# Fitting a nanobody to an arginine-rich loop of the FRK SH2 domain

The site on the SH2 domain of the human tyrosine-protein kinase FRK posed a mixed chemical problem. A loop bearing consecutive arginines lay beside hydrophobic side chains, with acidic residues at the margins. A binder had to accommodate both charges, cover the nonpolar surface and find partners for exposed backbone groups.

Target sequence: WFFGAIGRSDAEKQLLYSENKTGSFLIRESESQKGEFSLSVLDGAVVKHYRIKRLDEGGFFLTRRRIFSTLNEFVSHYTKTSDGLCVKLGKPC

Starting nanobody sequence: QVQLQESGGGLVQAGGSLRLSCAASGSISGDNIGGWYRQAPGKQRELLASINTDGPTSYADSVKDRFTISRDNAKNTVYLQINSLKPEDTAVYYCNSVQFDRYDNPTEYWGQGTQVTVSS

Predicted structure:
């Protein structure tokens, strides 16, 4: 699911490819915030983008409700529950 | 300003358990994240577990089966129960509190650390 330094537009193109379904997602490097990541999620015909924030000593979070030690743990959680996302994460793009 | 004080560390035999405590004082917001980290000599500090004031928790995969985070909001105290300890769990354990502004920007406060040493 990690697409590296692709931009928002390229992420949308990848996710809107015909084999993907609602919940398909990728994680990419942020265009505007060096060292941060973005989550891009297909929700019907629309791709939604979320900023993945960081703590100084590690830790990744979407909202103040939960902080994850790794991106793998972040993905695992949001695959099980939407917990504020538009949809649960499905199959990676 | 938030002040954090850890306690409950010490020397324990492999297979044993400890309960670490992190008492917070000062200007604590009602919506914060309590966390426990550890740092072994020469290693980077690693996040082990976190807990929101509302109860949601997260665990690092390396410890999720053995460690349990909890909190008592009336005492402003966050606990880490550490079970089935192994020599590789030997480290300084730090508690942290993440306070958020209205835009979800984090500010982190740290305790001084408590040593946990696991003998074989």
């Amino acid at each position: 699911w990690f697409f590296g330094a692709i931009g928002r537009s390229d992420a949308e193109k990848q996710l809107l490819y015909s084999e993907n379904k609602t919940g398909s997602f990728l994680i990419r490097e942020s265009e505007s915030q060096k060292g941060e990541f973005s989550l891009s999620v297909l929700d019907g015909a629309v791709v939604k983008h979320y900023r993945i924030k960081r703590l100084d000593e590690g830790g990744f979070f979407l909202t103040r409700r939960r902080i994850f030690s790794t991106l793998n743990e972040f993905v695992s959680h949001y695959t099980k529950t939407s917990d504020g996302l538009c949809v649960k994460l499905g199959k990676p793009c | 300003q938030v002040q954090l004080q850890e306690s409950g560390g010490g020397l324990v035999q492999a297979g044993g358990s400890l309960r670490l405590s992190c008492a917070a004082s000062g200007s604590i917001s009602g919506d914060n994240i309590g966390g426990w980290y550890r740092q072994a000599p020469g290693k980077q500090r690693e996040l082990l577990a976190s807990i929101n004031t509302d109860g949601p928790t997260s665990y690092a995969d390396s410890v999720k089966d053995r460690f349990t985070i909890s909190r008592d909001n009336a005492k402003n105290t966050v606990y880490l129960q550490i079970n089935s300890l192994k020599p590789e769990d030997t480290a300084v354990y730090y508690c942290n509190s993440v306070q958020f502004d209205r835009y979800d920007n984090p500010t982190e406060y740290w305790g001084q650390g408590t040593q946990v040493t696991v003998s074989s």

Residues are numbered sequentially along each chain, without an antibody numbering scheme. All structures and binding effects here were computed, and only experiments could confirm them.

At the start, the nanobody's CDR2 ran along target residues R64 to F68, its CDR3 covered the target's L55 and F61, and both CDR1 and CDR3 reached R64. Each candidate made one change to the best design so far and was compared with it.

## 1. S58T

Swapping in S58T, in CDR2, gave a stronger predicted binder. The serine had hydrogen-bonded to the backbone of target I67 and rested against F68. Threonine kept both interactions and also packed against R66 and I67, so its extra methyl group probably improved the fit without sacrificing the hydroxyl. The change was carried forward.

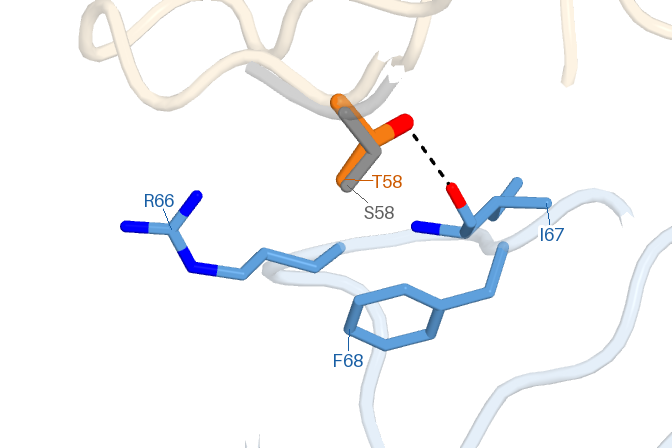
S58T beside target R66, I67 and F68, with the old side chain gray, the new one orange and target residues blue. Throughout, dashed lines are the polar contacts of just the one model drawn; some don't hold up in repeat predictions, and the text doesn't count them.

## 2. P56L

The P56L variant was predicted to bind far more weakly than the best design so far. The CDR2 proline had lain against target R65 and R66, whereas with leucine the complex could not be modelled reliably. Proline's compact, rigid ring may have helped shape CDR2 to the arginine loop.

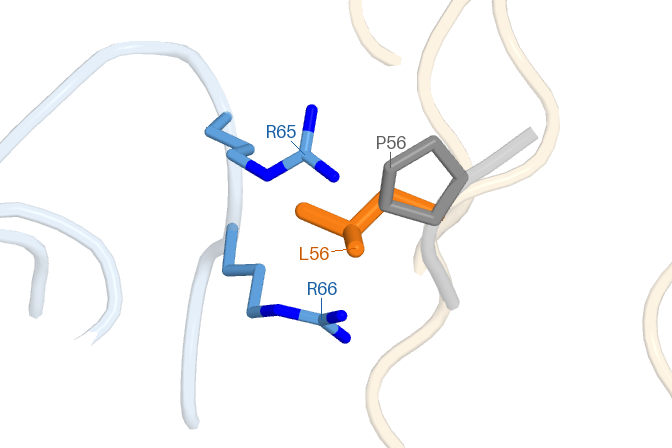
P56L laid onto the earlier design's pose, with target R65 and R66.

## 3. D104N

Next came D104N in CDR3, and the predicted call was sharply reduced binding. The aspartate had packed against target R64 and formed a salt bridge with it, while its backbone hydrogen-bonded to K53. The asparagine variant had no dependable binding arrangement. Since these side chains are nearly the same size, the missing negative charge was the likely cause.

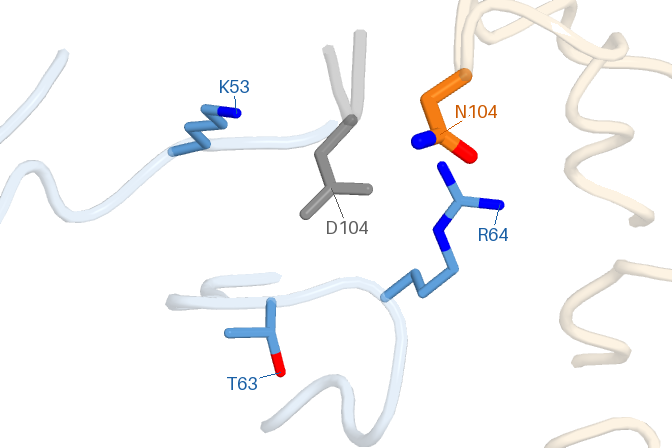
D104N laid onto the earlier design's pose, with target K53, T63 and R64.

## 4. I33T

With I33T in CDR1, the nanobody ended up a stronger binder in the model. Isoleucine had only packed against target R64 and I67. Threonine still touched I67 but now hydrogen-bonded to the R64 backbone, apparently suiting a spot that was part nonpolar and part polar. Binder L47 also gained packing on target I67, as did binder N52 on R65. This change joined S58T.

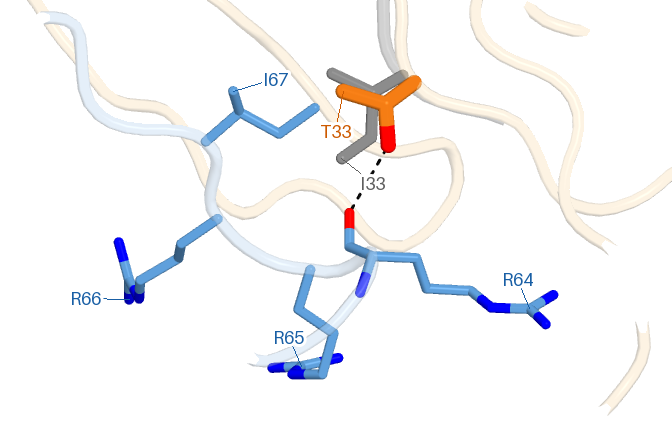
I33T beside target R64, R65, R66 and I67.

## 5. E108A

The E108A variant was expected to bind more strongly than the best design so far. This CDR3 glutamate had packed against target L55 and D56 and hydrogen-bonded to the D56 backbone, but it also brought two negative charges close together. Alanine made no lasting contact, and binder Y37 shifted from target E57 to G58. Relieving the repulsion plausibly outweighed the lost interactions, and the change was kept.

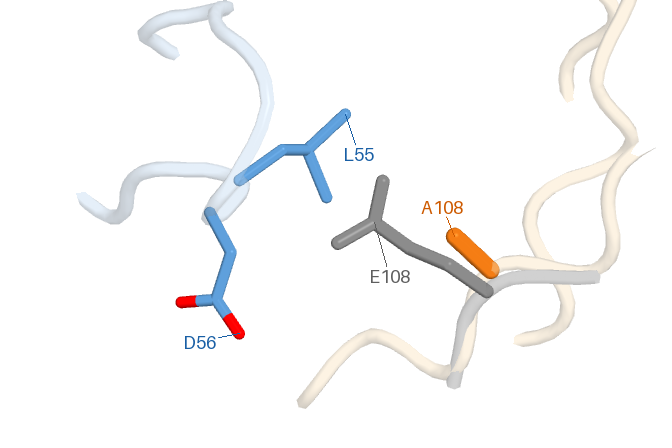
E108A beside target L55 and D56.

## 6. F100Q

For F100Q in CDR3, the prediction was a large loss of binding. The phenylalanine had packed against target F61 and R64, and glutamine left the nanobody's placement uncertain. An aromatic ring can nestle against both another ring and an arginine, which a flexible amide probably could not reproduce.

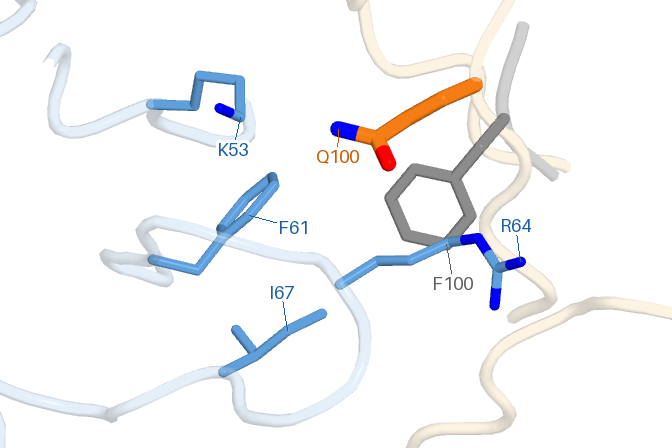
F100Q with target K53, F61, R64 and I67.

## 7. N52Q

Putting N52Q into CDR2 made a much weaker predicted binder. Asparagine had hydrogen-bonded to the backbone of target R64 while packing against R65. Glutamine retained the packing but lost the hydrogen bond, suggesting that one more methylene carried the amide out of position.

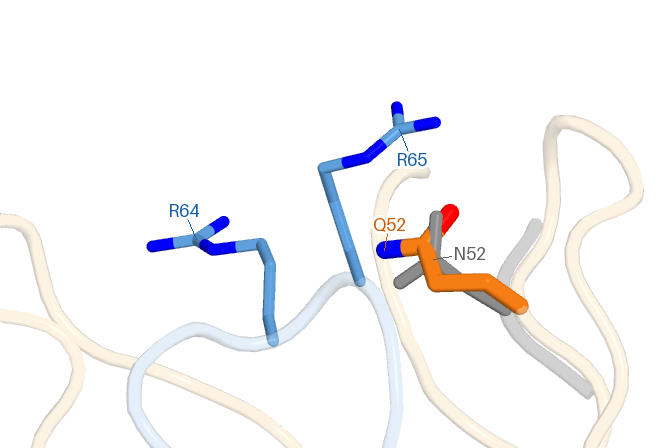
N52Q beside target R64 and R65.

## 8. Y59F

The Y59F variant was modelled as binding on par with the best design so far. Both tyrosine and phenylalanine at this CDR2 position merely grazed E73 on the target's helix, so the hydroxyl seemed to contribute little. Tyrosine stayed.

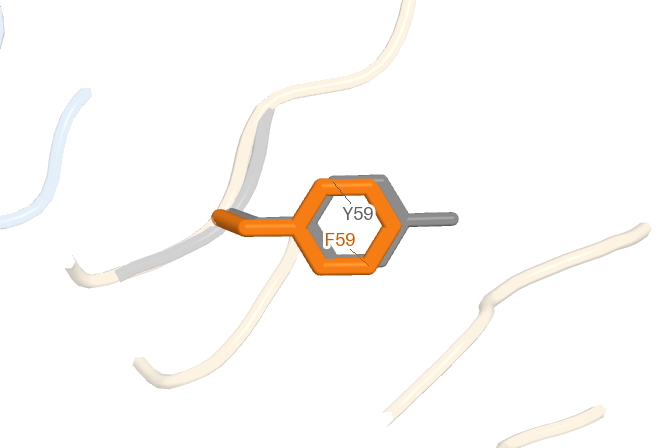
Y59F, with no target residue near enough to be drawn.

## 9. N52S

The computed verdict on N52S was reduced binding. Like glutamine, serine still lay against target R65 but lacked asparagine's hydrogen bond to the R64 backbone. It was probably too short to reach, though it cost less than the longer side chain had.

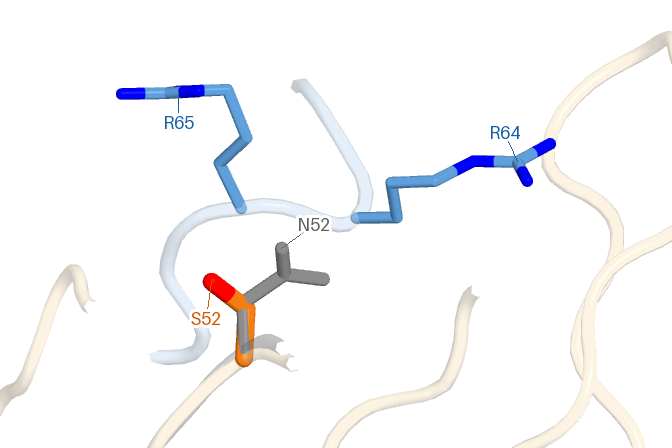
N52S beside target R64 and R65.

## 10. P56L

Swapped in again, now with I33T and E108A present, P56L gave a weaker predicted binder. This time a complex could be modelled, and leucine only brushed target R65 and R66, where proline had packed against them.

The disturbance spread along CDR2. Binder D54 lost its salt bridge to target R65, and binder N52 lost its packing on R65 and moved its hydrogen bond from the R64 backbone to that of R65. Binder T58 gained a hydrogen bond to R66, which evidently did not compensate. This supported the idea that proline kept its neighbors aligned.

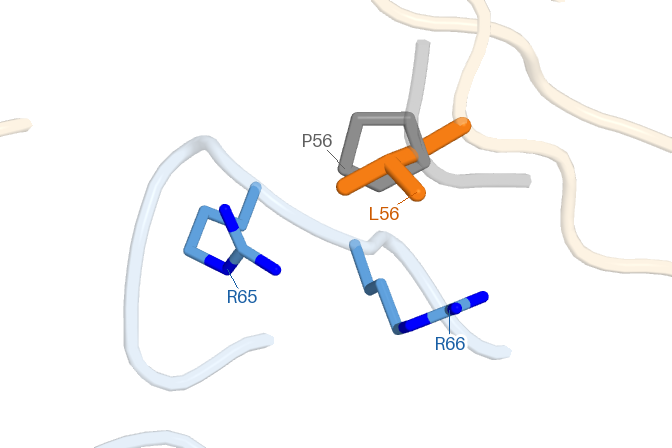
P56L beside target R65 and R66.

## 11. N96F

The N96F variant was expected to bind far more weakly than the best design so far. Asparagine, at the base of CDR3, had been in marginal contact with target L55. Phenylalanine was just as marginal against I67, and binder Y37 regained packing on target E57. These small differences did not explain so large a loss.

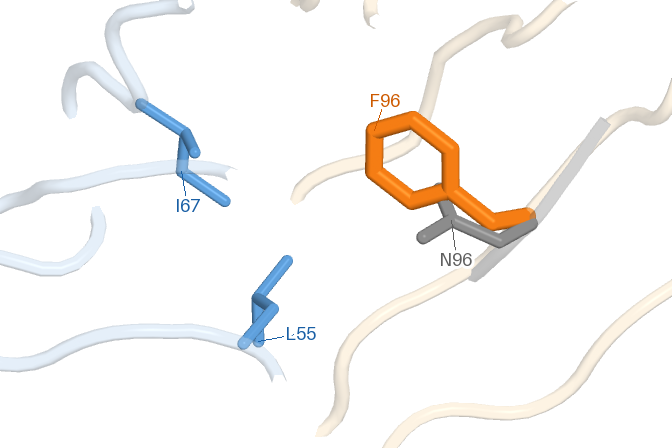
N96F with target L55 and I67.

## 12. V98S

For V98S in CDR3, the predicted call was greatly reduced binding. Valine had packed against target L55 and I67, and the serine variant yielded no trustworthy complex. A small polar side chain presumably covered these hydrophobic residues poorly.

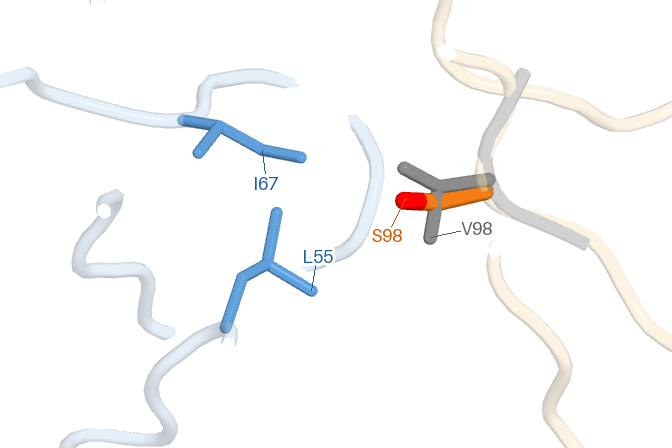
V98S laid onto the earlier design's pose, with target L55 and I67.

## 13. D104W

With D104W, the nanobody came out a far weaker binder in the prediction. Aspartate had packed against target R64 and paired with its charge, while tryptophan gave no reliable placement. Aromatic rings can stack on arginine, but this result, together with D104N, suggested that the position needed an acid. The added bulk may also have hurt.

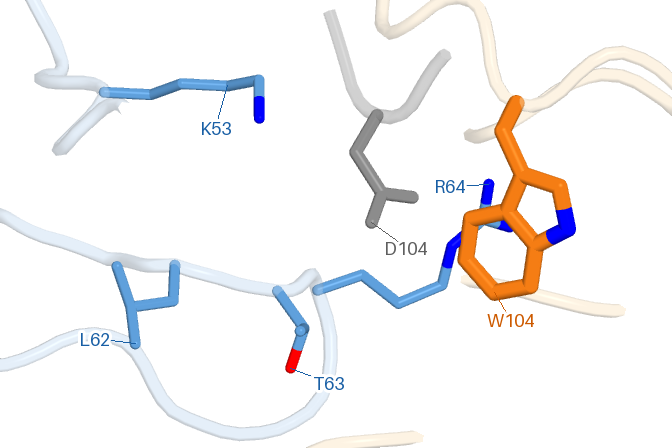
D104W laid onto the earlier design's pose, with target K53, L62, T63 and R64.

## 14. F100V

The F100V variant was computed to bind much more weakly than the best design so far. Without phenylalanine against target F61 and R64, the binding geometry again became uncertain. Valine is nonpolar yet fared poorly, as glutamine had, which pointed to the ring's size and flat shape rather than hydrophobicity alone.

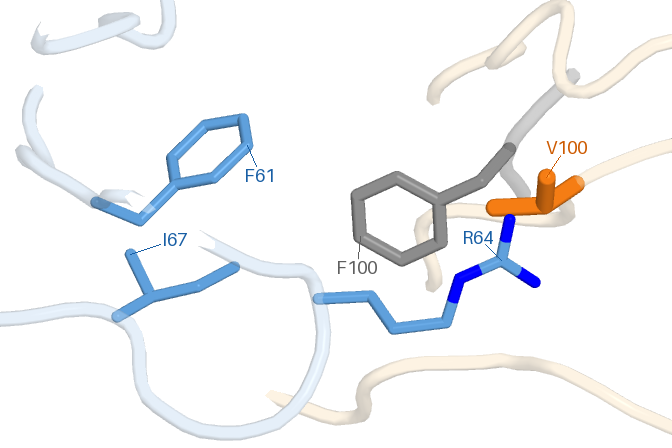
F100V with target F61, R64 and I67.

## 15. V98D

The prediction for V98D was a steep drop in binding. Valine's contacts with target L55 and I67 gave way to a complex that could not be placed with confidence. As with serine, a polar group seemed unsuited to this hydrophobic patch, and burying a charge there would be costly despite the target's overall abundance of basic residues at the site.

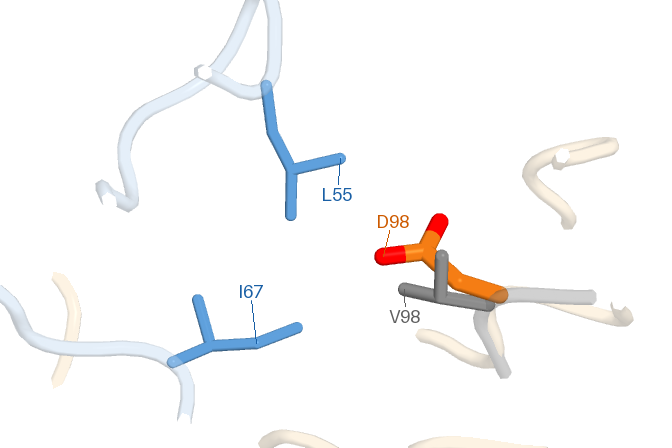
V98D laid onto the earlier design's pose, with target L55 and I67.

## 16. N52K

Swapping in N52K left a far weaker predicted binder, with no dependable model of the complex. Lysine was probably too long to reproduce asparagine's hydrogen bond to the target's R64 backbone, and it brought positive charge toward R65. Since the neutral replacements also fared worse, the lost hydrogen bond was the likelier common cause.

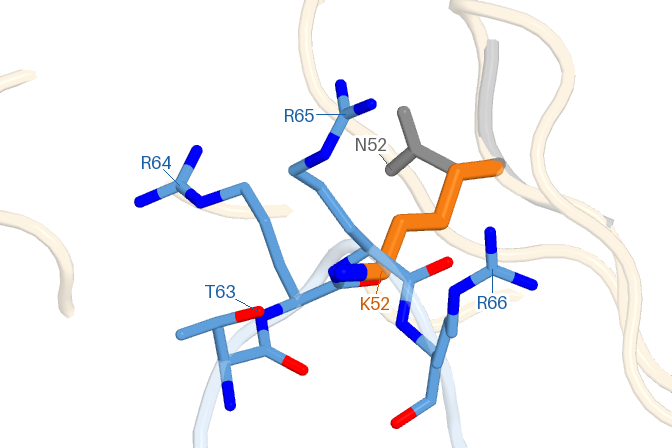
N52K laid onto the earlier design's pose, with target T63, R64, R65 and R66.

## What this target wants from a binder

The best design overall combined S58T, I33T and E108A. It was predicted to bind far better than the starting nanobody, with a confidently modelled interface.

Final nanobody sequence: QVQLQESGGGLVQAGGSLRLSCAASGSISGDNTGGWYRQAPGKQRELLASINTDGPTTYADSVKDRFTISRDNAKNTVYLQINSLKPEDTAVYYCNSVQFDRYDNPTAYWGQGTQVTVSS

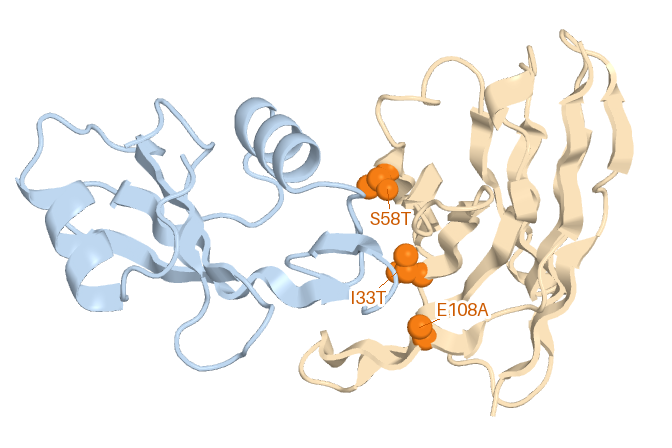
The final complex, with the target pale blue, the binder pale orange and side chains that differ from the start as orange spheres.

Along the target's R64 to F68 loop, the predictions favored compact polar side chains that reached its backbone: threonine at binder positions 33 and 58, and asparagine at 52. Proline was preferred at binder 56, against target R65 and R66.

In CDR3, they favored an acid at 104 to pair with target R64, an aromatic ring at 100 against F61 and R64, and a hydrophobic side chain such as valine at 98 against L55 and I67. Binder D31 and D54 also formed salt bridges, with target R64 and R65 respectively, although neither was varied.

The predictions argued against an acid at binder 108 near target D56, where alanine did better, and against polar groups at 98, a different length at 52, leucine at 56 or phenylalanine at 96. They also disfavored giving up the charge at 104 or the ring at 100. Overall, they favored a binder that met the arginines with acids, the exposed backbone with well-sized polar groups and the hydrophobic patch with nonpolar side chains.